Target, a bacterial AMP-binding enzyme C-terminal domain-containing protein: MIIRGGENVYCVEVENALFTHPEVTDAAVVGIPDRILGEEVGAVIQVRSQATLSEEALRHYLSERLAAFKVPCRIEMLREPLPRNANGKILKAELKLRFIAADTPSR

Starting design, a 77-residue minibinder: SNIFEANYVEVGEILAQKNLEGLKEFVKENGLDLEELRRFFEALARRVEATGSKRDAKIAMQFREYARDIADLIDSQ

Computed backbone of the complex, before any changes:
């Protein structure tokens, strides 16, 4: 569960909505630390190898299916498998760190 | 999520801000192992780099920089 500006966002609800998109092959939803909101909603998705889905188009798709505060403001689109442990569980801490590192300025 | 995952994410936030004094305090307060943290970010850098994308190469560089900052902290003690 993500708490975004005092509102509850259940990762499974957002993940289920993502899986309804025909070009999405895998998805994981995480809370990203945010100075103002406490957390913001981030999604990492695997798309089909030939997919043309843009981040903007995916947000629009989700906005028609979810309340606005549940739509991920941060999206990473990958063609590679999402990181999982030997038991098949998504390594969500690594996905959170990926978003944090992406925001770090290079020197 | 478990406490170890939350601690590693917090370390990442502190390192992203280049707050090495805050890192010392957080590690001490939570009993974290600096060498284990260094190895974690090195392994994460290798995993991310293996995807082959230019975007992921930049992210991997940041994780390597985090590991270097931790190594420098270890050497300063």
């Amino acid at each position: 569960m993500i708490i975004r500006g005092g509102e509850n966002v259940y990762c499974v609800e957002v993940e289920n909505a993502l899986f309804t998109h025909p070009e999405v092959t895998d998805a994981a939803v995480v809370g990203i630390p945010d100075r103002i909101l406490g957390e913001e909603v981030g999604a990492v998705i695997q798309v089909r190898s030939q997919a043309t889905l843009s981040e903007e188009a995916l947000r629009h798709y989700l906005s028609e299916r979810l309340a606005a505060f549940k739509v991920p403001c941060r999206i990473e689109m990958l063609r590679e498998p999402l990181p999982r442990n030997a038991n098949g569980k998504i390594l969500k801490a690594e996905l959170k760190l990926r978003f944090i590192a992406a925001d770090t300025p290079s020197r | 999520s478990n406490i170890f995952e939350a601690n590693y994410v917090e370390v990442g936030e502190i390192l992203a801000q280049k707050n090495l004094e805050g890192l010392k305090e957080f590690v001490k307060e939570n009993g974290l192992d600096l060498e284990e943290l260094r190895r974690f970010f090195e392994a994460l850098a290798r995993r991310v780099e293996a995807t082959g994308s230019k975007r992921d190469a930049k992210i991997a560089m940041q994780f390597r920089e985090y590991a270097r900052d931790i190594a420098d902290l270890i050497d300063s003690q």

The site centred on a target helix running from Ala93 to Ala102, where nonpolar Leu97, Ile100 and Ala101 lay beside charged Glu94 and Arg98. Around it, the target offered Pro33 and Glu76 on strands, and Arg35, Glu80, Thr104 and Arg107 on loops. The starting binder met this surface with helices 1, 3 and 4, gathering its Phe40, Phe41, Leu44 and Phe63 around target Leu97. All structures and changes in binding described here were computed, not measured.

## Candidate 1: positions 17 and 48

Gln17Arg in helix 1 and Val48Tyr in helix 3 were together predicted to stabilize the complex. Val48 had hardly reached target Arg98, whereas the longer tyrosine lay against target Glu94 and Arg98 and hydrogen-bonded to the glutamate. Arg17 brought a positive charge near target Arg35, so the tyrosine seemed the likelier contributor, though neither replacement was isolated. This became the working design.

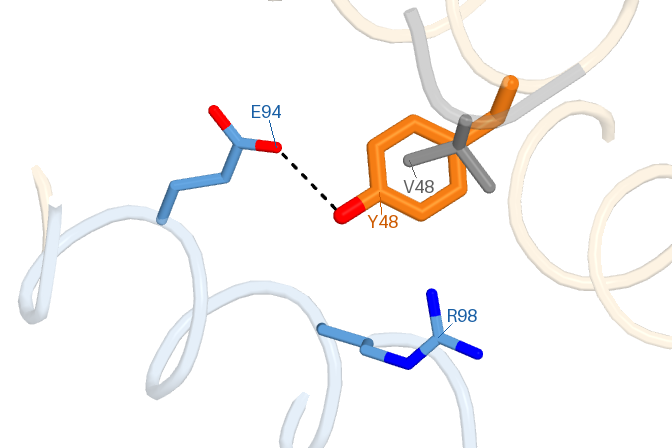
Val48Tyr beside target Glu94 and Arg98, with the old side chain gray, the new one orange and target residues blue. Here and below, any dashes link polar atoms that lie close in one sampled model; only those that persist from model to model count as bonds in the text.

## Candidate 2: positions 5, 13 and 17

Glu5Asp, Glu13Asp and Arg17Phe left predicted binding about level. The shorter acids, in the opening loop and helix 1, kept their respective contacts with target Ala93 and Pro33. Phe17 rested against target Arg35 without the charge conflict, but the set brought no net benefit and was dropped.

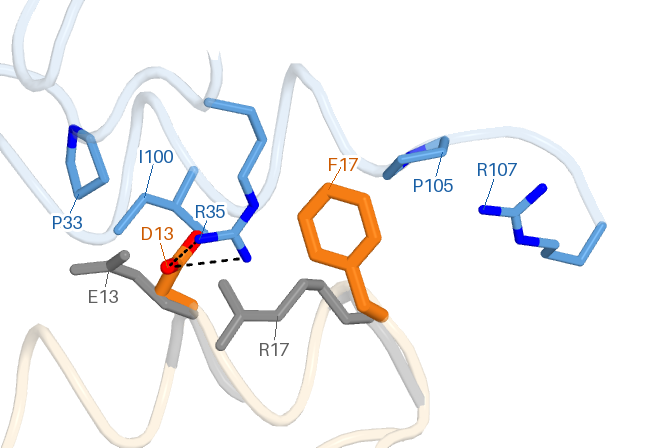
Glu13Asp and Arg17Phe with target Pro33, Arg35 and Ile100.

## Candidate 3: positions 13, 58 and 66

Glu13Val, Lys58Arg and Tyr66Phe gave a predicted gain. Glu13 had touched target Pro33, while valine engaged Ile100 as well, plausibly a better match for that nonpolar patch. In helix 4, position 58 made no lasting contact either way, and Phe66 gave up the tyrosine's hydrogen bond to target Thr104. Credit could not be divided, and all three replacements entered the working design.

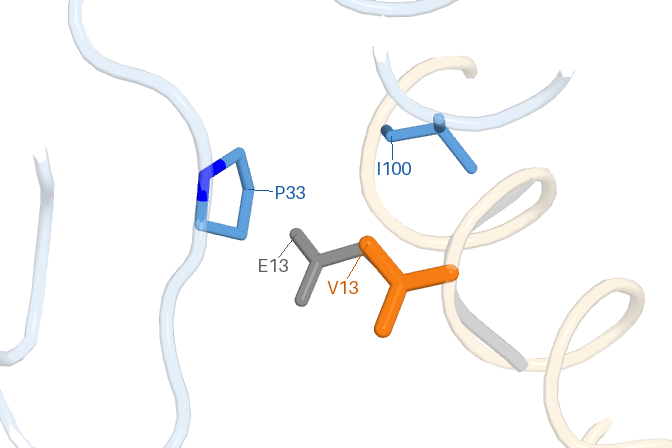
Glu13Val with target Pro33 and Ile100.

## Candidate 4: positions 25 and 65

With Glu25Arg and Glu65Asn, modelled stability was essentially unchanged. Position 25, in helix 2, stayed out of the interface, and Asn65 leaned on target Arg107, which the glutamate had only grazed. Neither was kept.

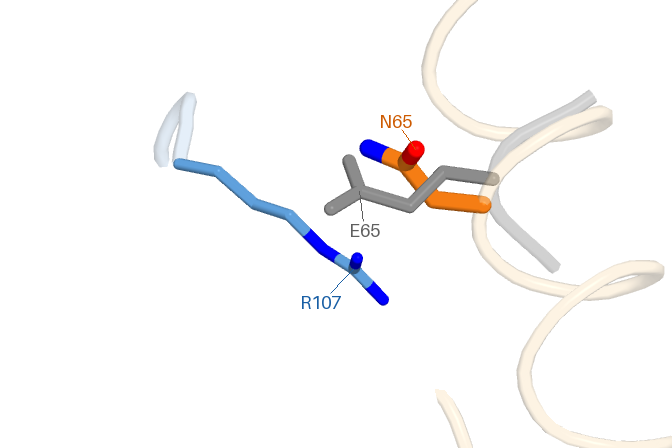
Glu65Asn beside target Arg107.

## Candidate 5: positions 13, 40 and 55

Val13Tyr, Phe40Trp and Arg55Tyr were predicted to destabilize the complex greatly. In helix 4, Tyr55 still touched target Glu76 but could not form the arginine's salt bridge. Tyr13 traded contact with target Ile100 for a hydrogen bond to the backbone of target Arg35, and Trp40 stayed on target Leu97. The lost charge pair or the added bulk may have been responsible.

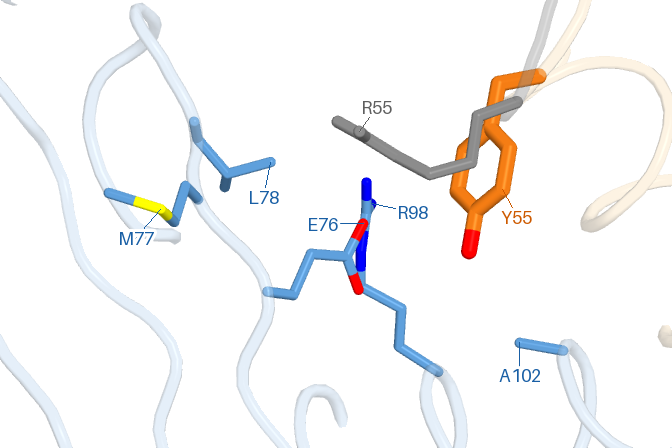
Arg55Tyr with target Glu76, Met77 and Arg98.

## Candidate 6: positions 40 and 63

Phe40Leu and Phe63Gln made the design far less likely to bind, by the model. Both rings had covered target Leu97, and Phe63 also met target Ala101. The variant could not be placed reliably, so its contacts were unknown, but a smaller side chain and a polar one probably weakened this hydrophobic cluster.

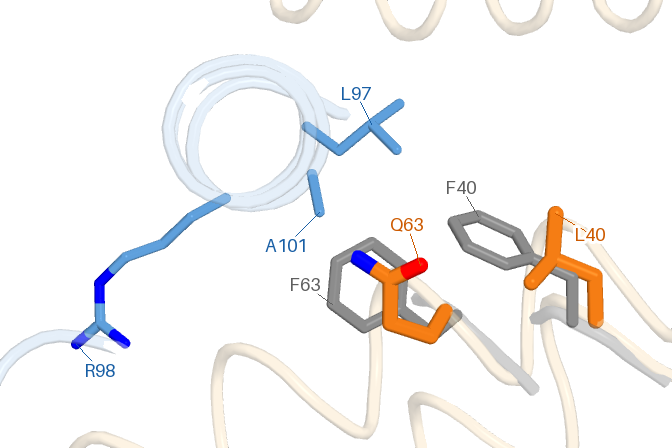
Phe40Leu and Phe63Gln laid onto the working design's pose, with target Leu97, Arg98 and Ala101.

## Candidate 7: positions 62 and 63

Gln62Glu and Phe63Met, neighbours in helix 4, produced a large predicted loss. Gln62 had rested against target Ala101 and Thr104, and Phe63 against target Leu97 and Ala101. No dependable arrangement emerged for the variant. Flexible methionine may have been a poor substitute for the ring, or the new charge may have been costly beside a nonpolar surface.

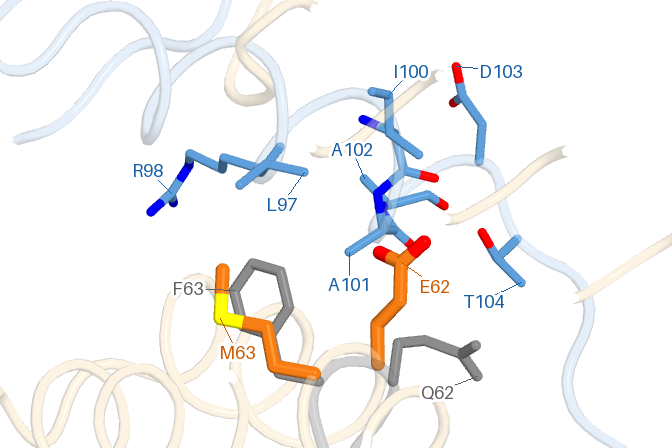
Gln62Glu and Phe63Met overlaid on the working design's pose, with target Leu97, Ala101 and Thr104.

## Candidate 8: positions 17, 47 and 48

Arg17Tyr, Arg47Glu and Tyr48His made no appreciable difference to predicted binding. Glu47 turned a salt bridge with target Glu94 into a meeting of like charges, and His48 lost the hydrogen bond to that residue. Meanwhile, Tyr17 lay against target Arg35 without repulsion, and the binder's Leu44 regained target Leu97. These effects may have cancelled, and the working design stood.

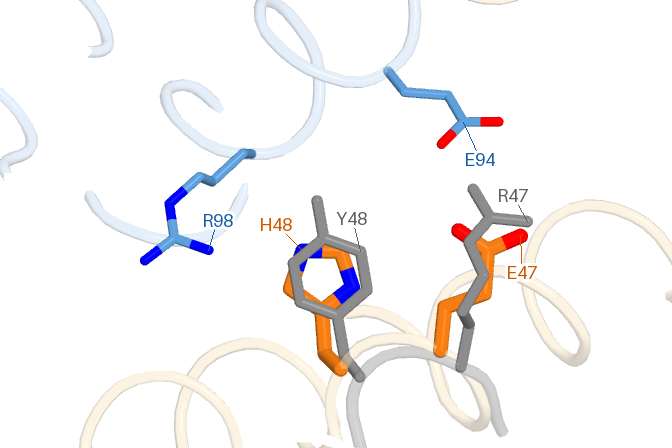
Tyr48His and Arg47Glu with target Glu94 and Arg98.

## Candidate 9: positions 17, 44 and 55

Arg17Asp, Leu44Asn and Arg55Tyr were predicted to destabilize the complex. Despite its complementary charge, Asp17 formed no lasting pair with target Arg35. Asn44 only brushed target Glu94, which the leucine had pressed against, and Tyr48 lost its hydrogen bond there. Tyr55 exchanged the salt bridge to target Glu76 for a hydrogen bond, so the cost may have been spread over several places.

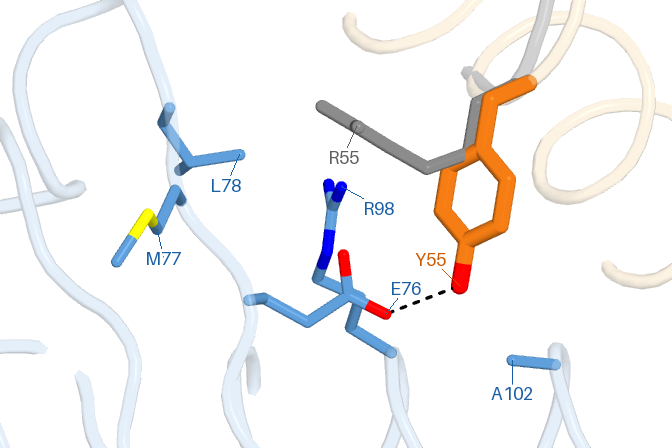
Arg55Tyr near target Glu76, Arg98 and Ala102.

## Candidate 10: positions 9, 48 and 59

Combining Val9Ile, Tyr48Gln and Ile59Phe led to a large predicted loss. Ile9 still met target Ala93 and Lys96, and Phe59 still met target Arg98 and Ala102. Gln48 hydrogen-bonded to target Glu94 and Arg98 but lacked the ring's packing. These modest shifts did not explain the size of the loss.

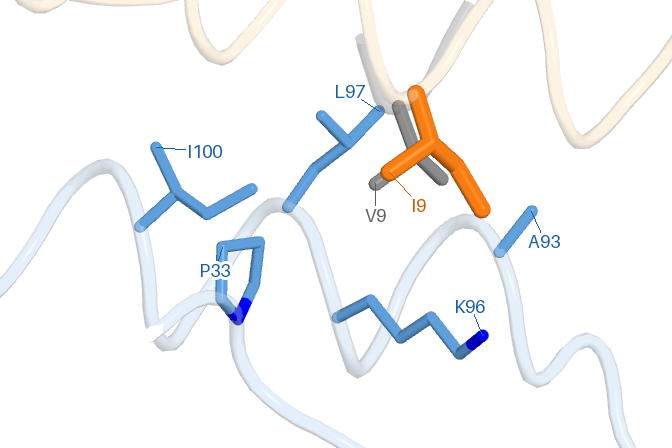
Val9Ile with target Ala93, Lys96 and Leu97.

## Candidate 11: positions 12, 55 and 65

Gly12Val, Arg55Lys and Glu65Met left the design less likely to bind, by the model. Lys55 preserved the salt bridge to target Glu76, and Met65 had no regular partner. Val12 pressed on target Leu97 and Ile100, which glycine had scarcely reached, but the binder's Val13, Phe41 and Ile59 lost target Ile100, Leu97 and Ala102, respectively. The added side chain may have wedged the surfaces apart.

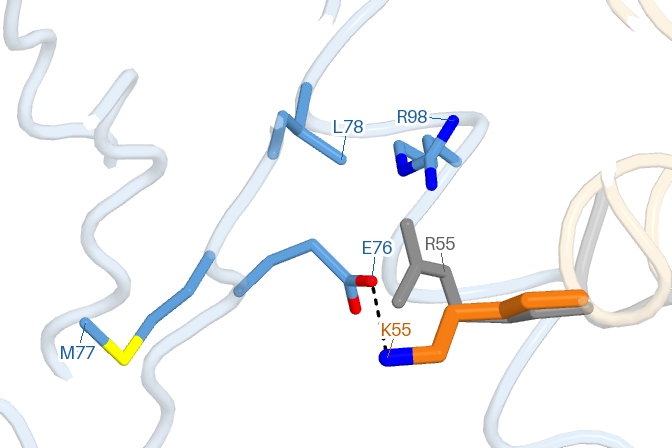
Arg55Lys with target Glu76 and Arg98.

## Candidate 12: positions 4 and 9

Phe4Val and Val9Tyr brought a predicted loss. Loop position 4 remained off the interface. Val9 had sat on target Ala93 and Lys96, whereas tyrosine reached across target Pro33, Lys96 and Ile100. Val13 lost target Ile100 and Arg17 left target Arg35, suggesting that the ring displaced its helix 1 neighbours.

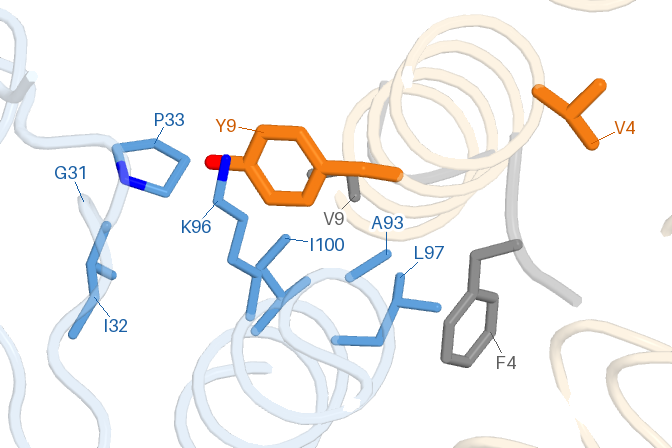
Val9Tyr and Phe4Val with target Pro33, Ala93, Lys96 and Ile100.

## Candidate 13: positions 12, 16 and 47

Gly12Asn, Ala16Thr and Arg47Gln were predicted to destabilize the complex severely, and yielded no trustworthy binding geometry. Gly12 had skimmed target Leu97 and Ile100, and Ala16 target Ile100 and Thor104. Glutamine could not keep the salt bridge to target Glu94, but candidate 8 had tolerated losing it. Larger polar groups at positions 12 and 16 were therefore the likelier problem.

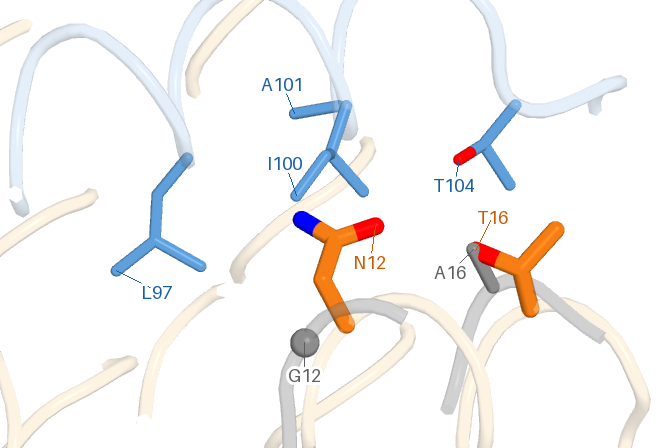
Gly12Asn and Ala16Thr laid onto the working design's pose, with target Leu97, Ile100 and Thr104.

## Candidate 14: positions 13, 17 and 48

Val13Glu, Arg17Gln and Tyr48Val restored the starting residues and gave a predicted loss. Val48 surrendered the hydrogen bond and packing at target Glu94 and hardly reached target Arg98, while Gln17 left target Arg35. Glu13 touched target Pro33 and Ile100 just as valine had, so any advantage of valine probably lay in its nonpolar character. The result supported the working design's residues as a group.

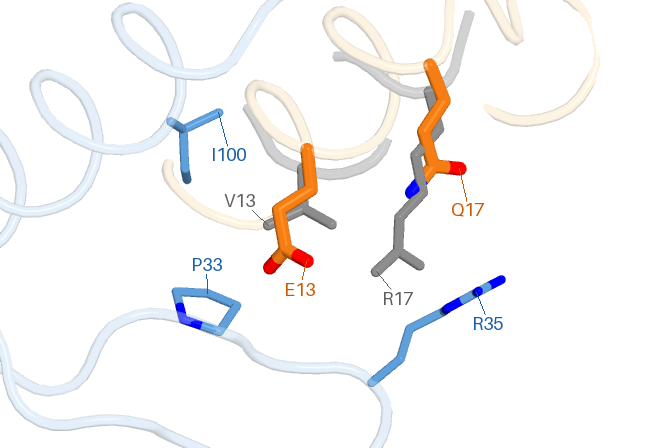
Val13Glu and Arg17Gln with target Pro33, Arg35 and Ile100.

## Candidate 15: positions 47 and 69

With Arg47Tyr and Asp69Trp, the model found binding much less likely. Tyr47 lost the salt bridge to target Glu94 and found no other partner, while position 69 in helix 4 made no persistent contact before or after. Since candidate 8 had managed without that bridge, the contacts left the result largely unexplained.

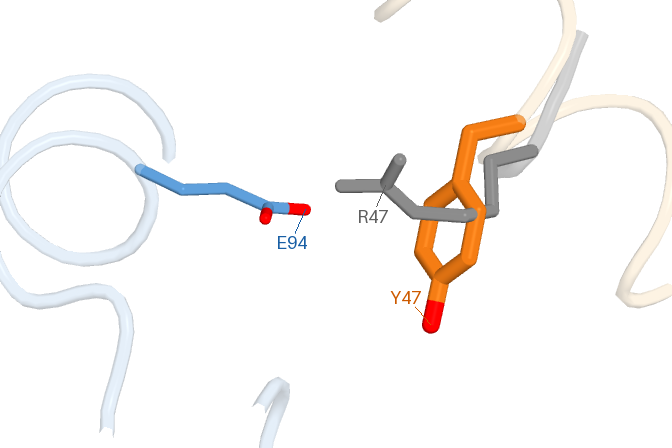
Arg47Tyr beside target Glu94.

## Candidate 16: positions 4 and 65

Phe4Asp and Glu65Asp were predicted to be roughly neutral. Position 4 again stayed clear of the target, and Asp65 formed a salt bridge with target Arg107, previously only grazed. A charge pair at the target's chain end may be too exposed to water to add much. Neither replacement was carried forward.

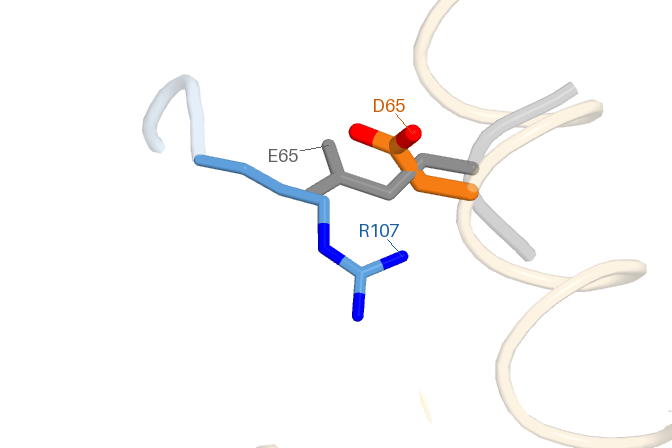
Glu65Asp beside target Arg107.

## Candidate 17: positions 8, 44 and 48

Tyr8Asn, Leu44Trp and Tyr48Trp caused a large predicted loss, with no reliable placement on the target. Tyr8 had lightly touched target Leu97, while Leu44 and Tyr48 had both lain against target Glu94. Tryptophans a helical turn apart may have overcrowded that spot, and removing the Tyr8 ring could have disturbed the binder's own fold.

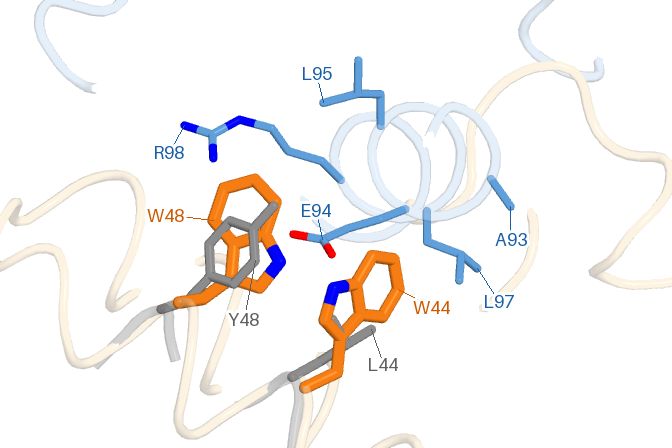
Tyr48Trp and Leu44Trp overlaid on the working design's pose, with target Glu94, Leu97 and Arg98.

## The resulting design

Candidate 3 was the best overall, a predicted gain over the start that carried Glu13Val, Gln17Arg, Val48Tyr, Lys58Arg and Tyr66Phe. Its interface was modelled with confidence.

Final sequence: SNIFEANYVEVGVILARKNLEGLKEFVKENGLDLEELRRFFEALARRYEATGSKRDARIAMQFREFARDIADLIDSQ

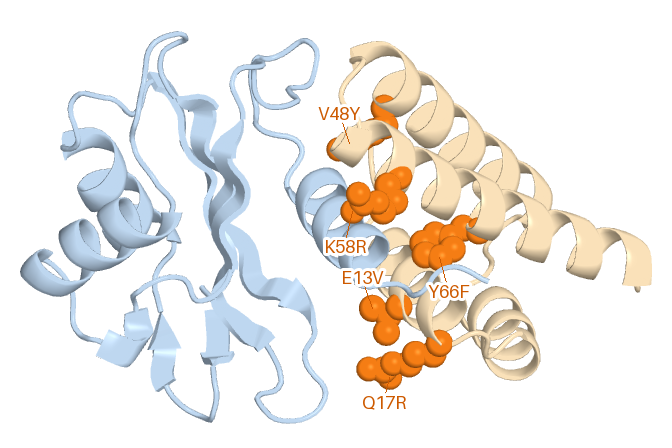
The final complex, with the target pale blue, the binder pale orange and side chains that differ from the start as orange spheres.

## What the predictions favored

The predictions favored a hydrophobic centre, with binder Phe40, Phe41 and Phe63 around target Leu97, flanked by Leu44, Ile59 and Gln62. Along helix 1 they favored compact residues: valines at 9 and 13, with Gly12 and Ala16 close to the target helix. On the charged side, they favored Tyr48 against target Glu94 and Arg98, and Arg55 paired with target Glu76. Binder Asp56 bridged to target Arg98 but, like Phe41, was never varied.

Binder positions 17 and 65 accepted varied chemistry, and the Arg47 salt bridge was dispensable in one combination. Predicted losses accompanied removing the Phe63 ring, enlarging positions 9, 12 or 59, placing tryptophan at 40 or 44, and putting tyrosine at 55. These were the changes to avoid, although each came with other replacements and its individual cost remained an inference.